Client: A helix of large ribosomal subunit protein uL22 presents a tyrosine that my nanobody surrounds with framework and loop residues.

The target: MANGHRSQIKRERNAVKDTRPSAKLSYARVSVQKACFVLDAIRGKSLDEALAIVMYNPRYASSIIEKLLKSAAANAENNNGMDPSKLYVEECYANKGPTMKRVHPRAQGRAYRIEKRMSHITVVLNER

The starting binder: EVQLLESGGGEVQPGGSLRLSCAASGFTFSKRAMSWYRQAPGKQREWVSTILRGGFAAYAESVKGRFTISRDNAKNTLYLQMSSLRAEDTAVYYCAADRAESWYGRNPRDEEFYYWGQGTLVTVKP

This is the structural model for those sequences.
Amino acid sequence: MANGHRSQIKRERNAVKDTRPSAKLSYARVSVQKACFVLDAIRGKSLDEALAIVMYNPRYASSIIEKLLKSAAANAENNNGMDPSKLYVEECYANKGPTMKRVHPRAQGRAYRIEKRMSHITVVLNER
Amino acid sequence: EVQLLESGGGEVQPGGSLRLSCAASGFTFSKRAMSWYRQAPGKQREWVSTILRGGFAAYAESVKGRFTISRDNAKNTLYLQMSSLRAEDTAVYYCAADRAESWYGRNPRDEEFYYWGQGTLVTVKP
């Protein structure tokens, strides 16, 4: 009977947990394209440099990604006991969320549709 | 009582150098992000540079390569070494400290969350 085989697969999956400190924001009110533009600038950077990019350079600043970086860093400190001075952005990505469609009523009986794109953004840190 | 006392301002020729200092007291200096801002006559105050508690430094584009921020935690003193000075660097320079003890720094737009010094005038002659 393959009962031990299925139990072994479950134990192996549980043993390979992603314990890296991370933060995620679902349904962020920013398009995937805009989020990825900022995320590409910070990928692989030290936490300090990534924060400088999003906080001190207004052209590329994003309050959403700033908050995610700080949240992931707090998780690294509090949950993993990591040294904040050694943190870097190991992985970051945005996935497409739902598109919110708004209908603006019109006197001509024809509605205009307004589309608001959303994304799901994840930032993963680790010690270097 | 928190105090930030800037010094080192003065007149200088174009291309010259100055070193600003900011003596801090009344808080745990070594655990704060520290910043320099400047305000030219008739203009809004603008961010110049920040140094985090871990020593990472960030600079406004207009001063990169010419200014160096540093800190001496043993003396509770923040420094700004300015070189290759230009007329447009003429301003009152302010020392600022993050009110919170944070490893990650404070967004420079959140000025209400800083302690501020009184400023020191830097004049770069035409």

Consultant: That is the target's Tyr56, numbering sequentially along each chain rather than by an antibody scheme. Every structure and outcome here is computed, not measured. Each mutant is compared with the template, the best design so far. Swapped residues are the binder's, and the residues they touch are the target's.

Client: Take valine in place of Ala58, phenylalanine in place of Tyr104 and methionine in place of Pro108. Ala58 and Pro108 touch Tyr56, while Tyr104 lies against Leu47, Leu51, Lys70 and Ala73 and hydrogen-bonds to Glu77. Is this mutant the better binder?

Consultant: No, it is predicted worse, with no reliable pose. Losing Tyr104's hydroxyl may contribute, but the swaps cannot be separated.

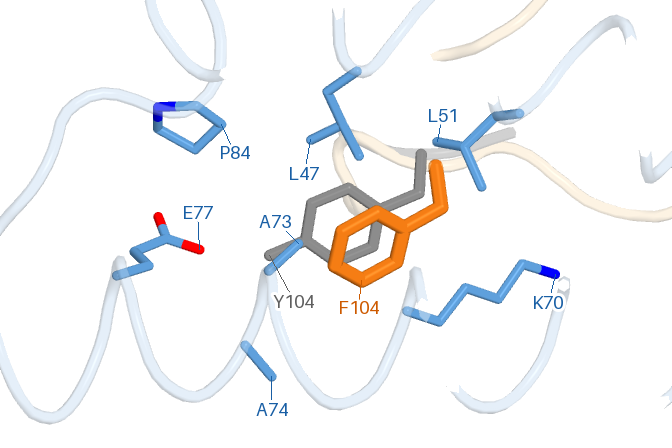
Phenylalanine (orange) in place of Tyr104 (gray), with target Leu51, Lys70 and Glu77 in blue. Only one of the repeated predictions is pictured each time, with dashes for its possible hydrogen bonds; a bond that most other predictions lack is treated as absent in the text.

Client: Rate asparagine in place of Phe56, which covers Asp48, Glu49 and Ala52 from CDR2, plus tryptophan in place of Pro108, Tyr56's CDR3 neighbour.

Consultant: Neutral, most likely. The pose shifts, Asn56 hydrogen-bonds to Asp48, and Trp108 meets Met55 and bonds to Glu66. The binder's Asn107 loses its bond to Glu66, so gains and losses may cancel.

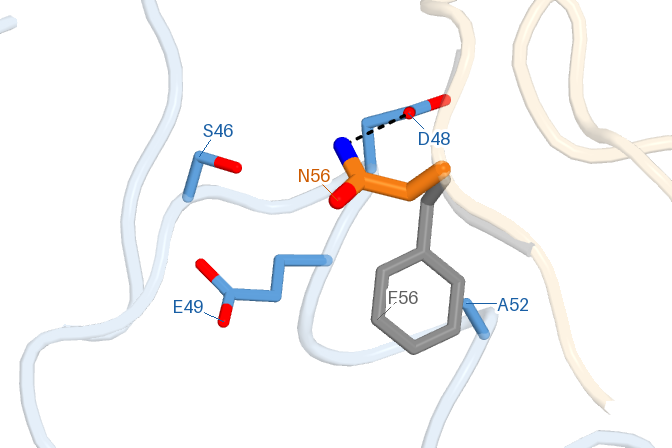
Asparagine in place of Phe56 near target Asp48 and Glu49, with the old binder laid onto the new pose.

Client: Categorise isoleucine in place of Leu52, which touches Asp48, with serine in place of Trp103, which rests on Pro84 and Ser85.

Consultant: Strongly affinity-reducing, by prediction. No dependable pose emerges to show why.

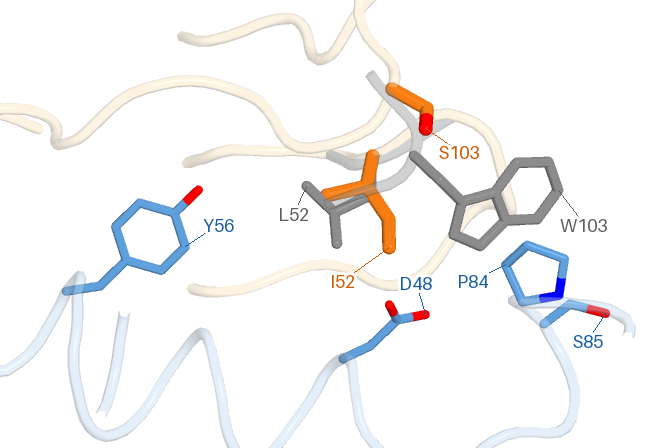
Swaps to Ile52 and Ser103, laid onto the template's pose near target Asp48 and Pro84.

Client: Next come methionine in place of Trp103, glutamine in place of Tyr104 and tyrosine in place of Asn107. The originals contact Pro84, the Leu51 patch and Glu66, respectively. Does the hold strengthen?

Consultant: No, predicted binding gets far weaker, without a trustworthy pose. Changing these CDR3 contacts together may remove too much support.

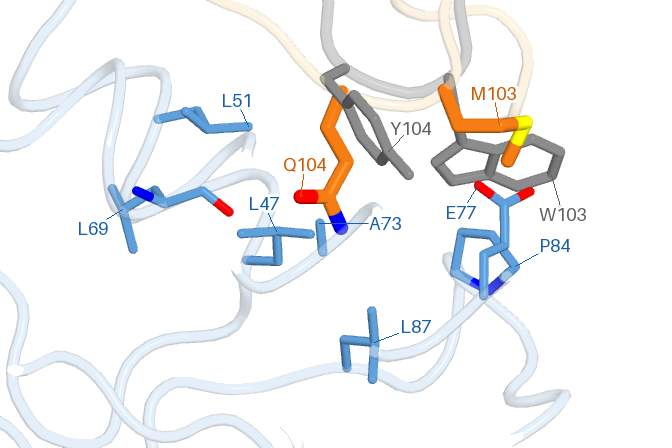
Swaps to Met103 and Gln104, laid onto the template's pose near target Leu51 and Pro84.

Client: Is binding intact with phenylalanine in place of Thr50, asparagine in place of Phe56 and threonine in place of Trp103? Their partners include Tyr56, Asp48 and Pro84, respectively.

Consultant: No, modelled binding is severely impaired and the placement uncertain. Phe50 might crowd the target's Tyr56, though nothing isolates it.

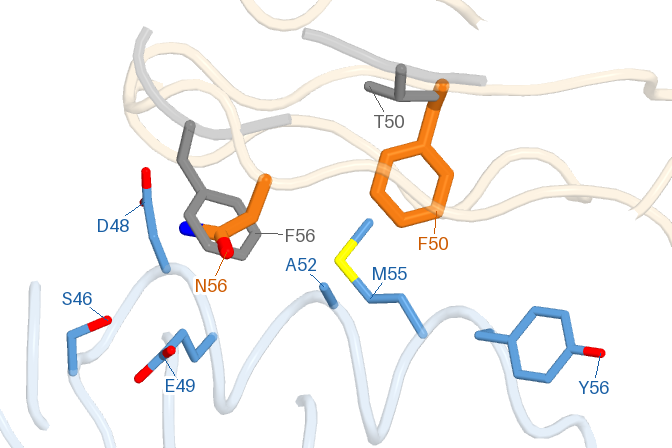
Swaps to Phe50 and Asn56 near target Asp48 and Tyr56.

Client: Consider lysine in place of Phe56, histidine in place of Tyr104 and valine in place of Pro108, which touch Glu49, Leu51 and Tyr56 in turn. A better binder?

Consultant: No, predicted far worse, with no settled pose. More polar side chains at 56 and 104 may sacrifice packing.

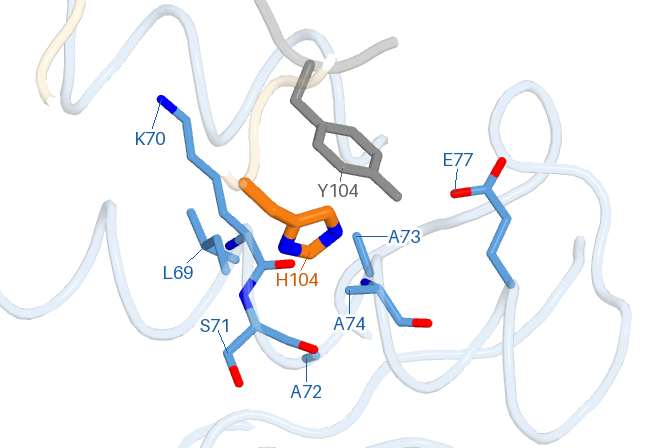
Histidine in place of Tyr104, laid onto the template's pose near target Lys70 and Ala73.

Client: Rate tyrosine in place of Leu52, leucine in place of Phe56 and histidine in place of Pro108. The first two positions touch Asp48, the third Tyr56.

Consultant: Very harmful, most likely. The geometry is too uncertain to single out a cause.

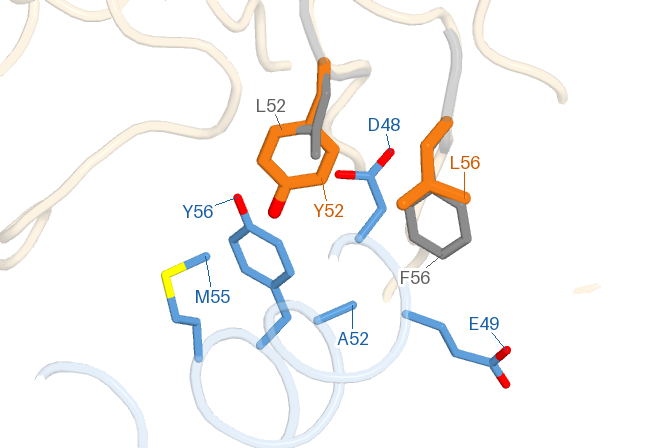
Swaps to Tyr52 and Leu56, laid onto the template's pose near target Asp48 and Ala52.

Client: Categorise phenylalanine in place of Leu52, beside Asp48, with threonine in place of Ala100, which lacks a lasting contact.

Consultant: Affinity-neutral, as modelled. Phe52 extends to Ala52 and Met55, the binder's Trp103 hydrogen-bonds to Asp48, and Thr100 stays unengaged. The extra contacts bring no clear gain.

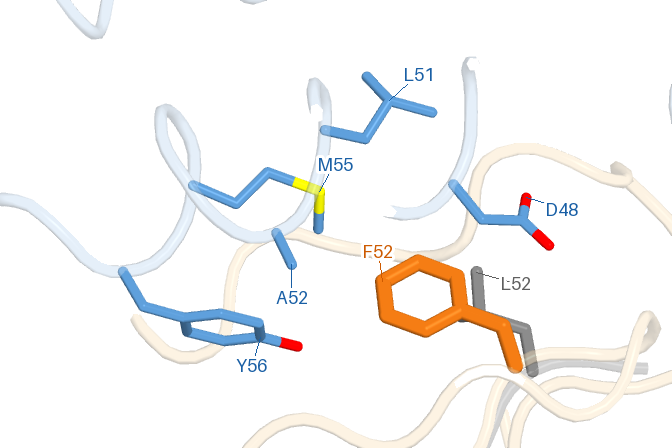
Phenylalanine in place of Leu52 near target Asp48, Ala52 and Met55.

Client: Does binding survive aspartate in place of Arg106, which grazes Met55 and Tyr56, and leucine in place of Asn107, Glu66's hydrogen-bond partner?

Consultant: No, it is predicted to suffer badly, leaving no credible pose. Leucine cannot make that bond, and aspartate may repel Glu66.

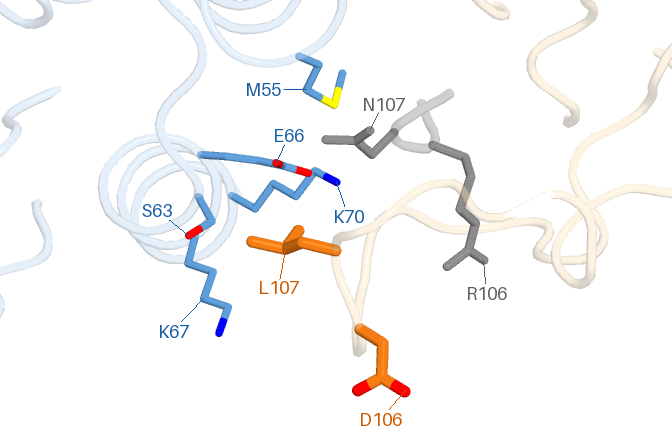
Swaps to Asp106 and Leu107, laid onto the template's pose near target Met55 and Glu66.

Client: Try arginine in place of Leu52, lysine in place of Trp103 and leucine in place of Tyr104, at the Asp48, Pro84 and Leu51 contacts. Is that better?

Consultant: No, predicted comparable. Arg52 forms a salt bridge with Asp48, Lys103 forms one with Asp83, and Leu104 still meets Leu51, Lys70 and Ala73. Charge pairing may offset the lost aromatic surface.

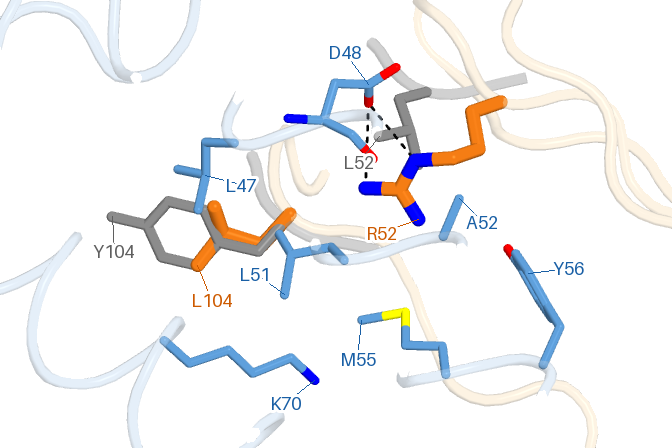
Swaps to Arg52 and Leu104 near target Asp48, Leu51 and Lys70.

Client: Rate phenylalanine in place of Leu52, next to Asp48, with serine in place of Trp103, over Pro84 and Ser85.

Consultant: Beneficial, most likely, and this becomes the template. Phe52 spans Asp48, Leu51, Ala52 and Met55. Ser103 has no stable partner, but the binder's Arg53 reaches Pro84 and pairs with Glu77, perhaps using vacated room. Neither swap's earlier pairing helps, so the combination may matter.

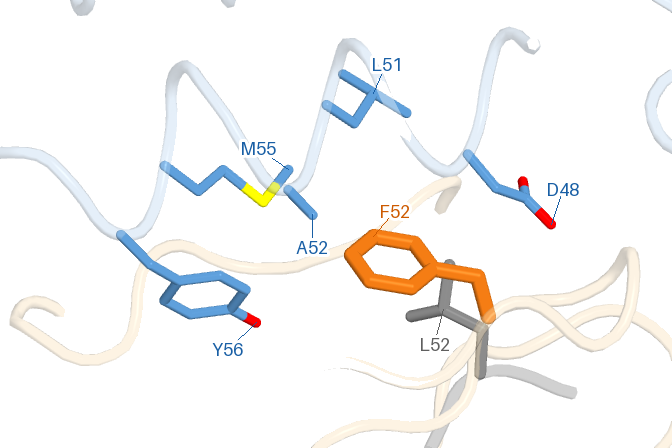
Phenylalanine in place of Leu52 near target Leu51, Ala52 and Met55.

Client: Categorise tryptophan in place of Ser103, tryptophan in place of Tyr104 and tyrosine in place of Arg109. Tyr104 now contacts Ala73, Ala74, Glu77 and Pro84, while Arg109 skims Met55 and Pro58.

Consultant: Affinity-enhancing, by prediction, and all three carry forward. Trp103 regains Pro84, and Tyr109 only brushes Pro58. Trp104 covers Leu47, Leu51, Lys70, Ala73 and Pro84 and hydrogen-bonds to Asp48. Its broad ring and NH plausibly suit this greasy patch with an acidic rim, outweighing the contacts that binder Arg53 loses.

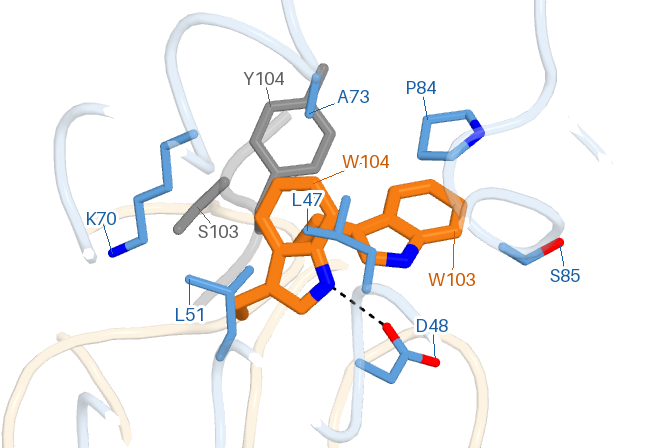
Swaps to Trp103 and Trp104 near target Asp48, Leu51 and Pro84.

Client: Does the hold strengthen with threonine in place of Arg106, aspartate in place of Glu112 and proline in place of Phe113? Arg106 grazes Met55 and Tyr56, and the others lack steady partners.

Consultant: Yes, predicted binding strengthens, making this the template. Thr106 lightly brushes Met55, Tyr56, Glu66 and Lys70, while Asp112 and Pro113 remain unengaged. Contacts don't explain the gain, though loop shape might.

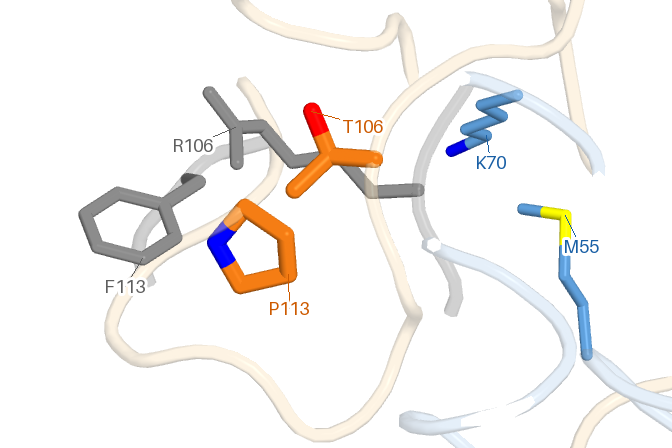
Swaps to Thr106 and Pro113, with target Met55 and Lys70.

Client: Is binding intact with tyrosine in place of Phe56, serine in place of Asn107 and glycine in place of Pro108? Phe56 touches Asp48 and Glu49, Asn107 bonds to Glu66, and Pro108 leans on Met55 and Tyr56.

Consultant: No, computed binding is impaired. The new tyrosine and serine keep those partners, but Gly108 loses its own. Lost packing and a looser loop may outweigh a new bond from binder Thr50 to target Tyr56.

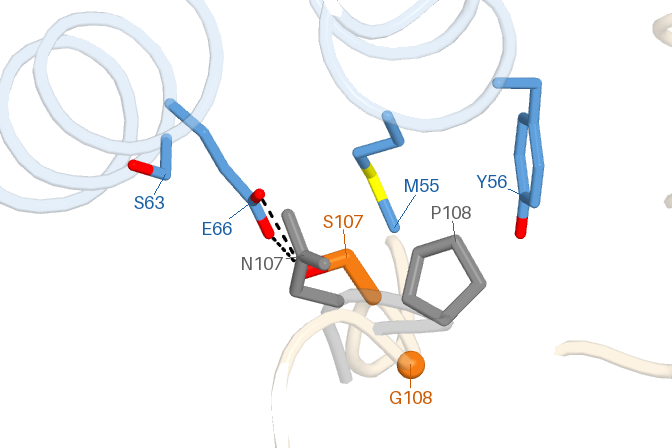
Swaps to Ser107 and Gly108 near target Met55, Tyr56 and Glu66.

Client: Is tryptophan in place of both Asn107 and Pro108, facing Glu66, Met55 and Tyr56, any better?

Consultant: No, predicted far worse, with no convincing pose. An earlier mutant tolerates Trp108, so bulk at 107, or the two rings together, is the likelier problem.

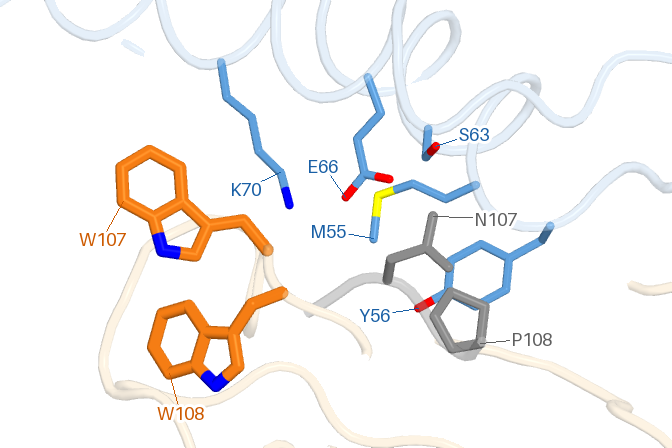
Swaps to Trp107 and Trp108, laid onto the template's pose near target Met55 and Glu66.

Client: Which design comes out best?

Consultant: The template carrying Phe52, Trp104, Thr106, Tyr109, Asp112 and Pro113, with Trp103 restored. It has a confidently modelled interface and is predicted to bind far better than the start.

Its sequence: EVQLLESGGGEVQPGGSLRLSCAASGFTFSKRAMSWYRQAPGKQREWVSTIFRGGFAAYAESVKGRFTISRDNAKNTLYLQMSSLRAEDTAVYYCAADRAESWWGTNPYDEDPYYWGQGTLVTVKP

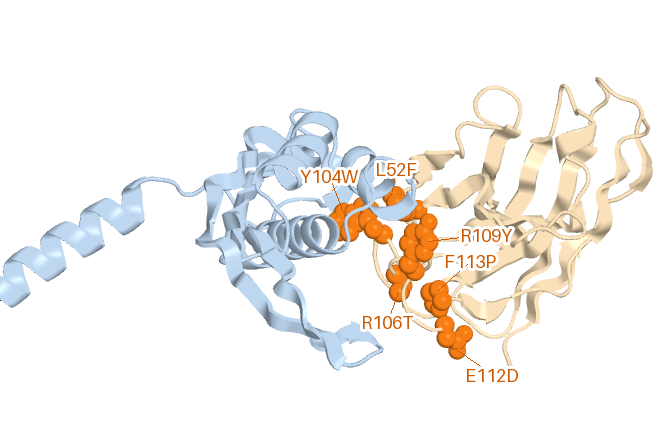
The final complex, target pale blue and binder pale orange, with side chains that differ from the start as orange spheres.

Client: What does this target want from a binder?

Consultant: The predictions favor tryptophan at binder position 104, covering the Leu47, Leu51 and Ala73 patch, and phenylalanines at 52 and 56 beside Asp48. Binder Trp47, Thr50 and Pro108 surround the target's Tyr56, while a compact hydrogen-bonding residue at 107 meets Glu66. Trp103 covers Pro84 but is replaceable in some combinations.

They disfavor bulky or greasy residues at 107, glutamine or histidine at 104, and glycine at 108. These swaps all come in groups, so each preference remains an inference.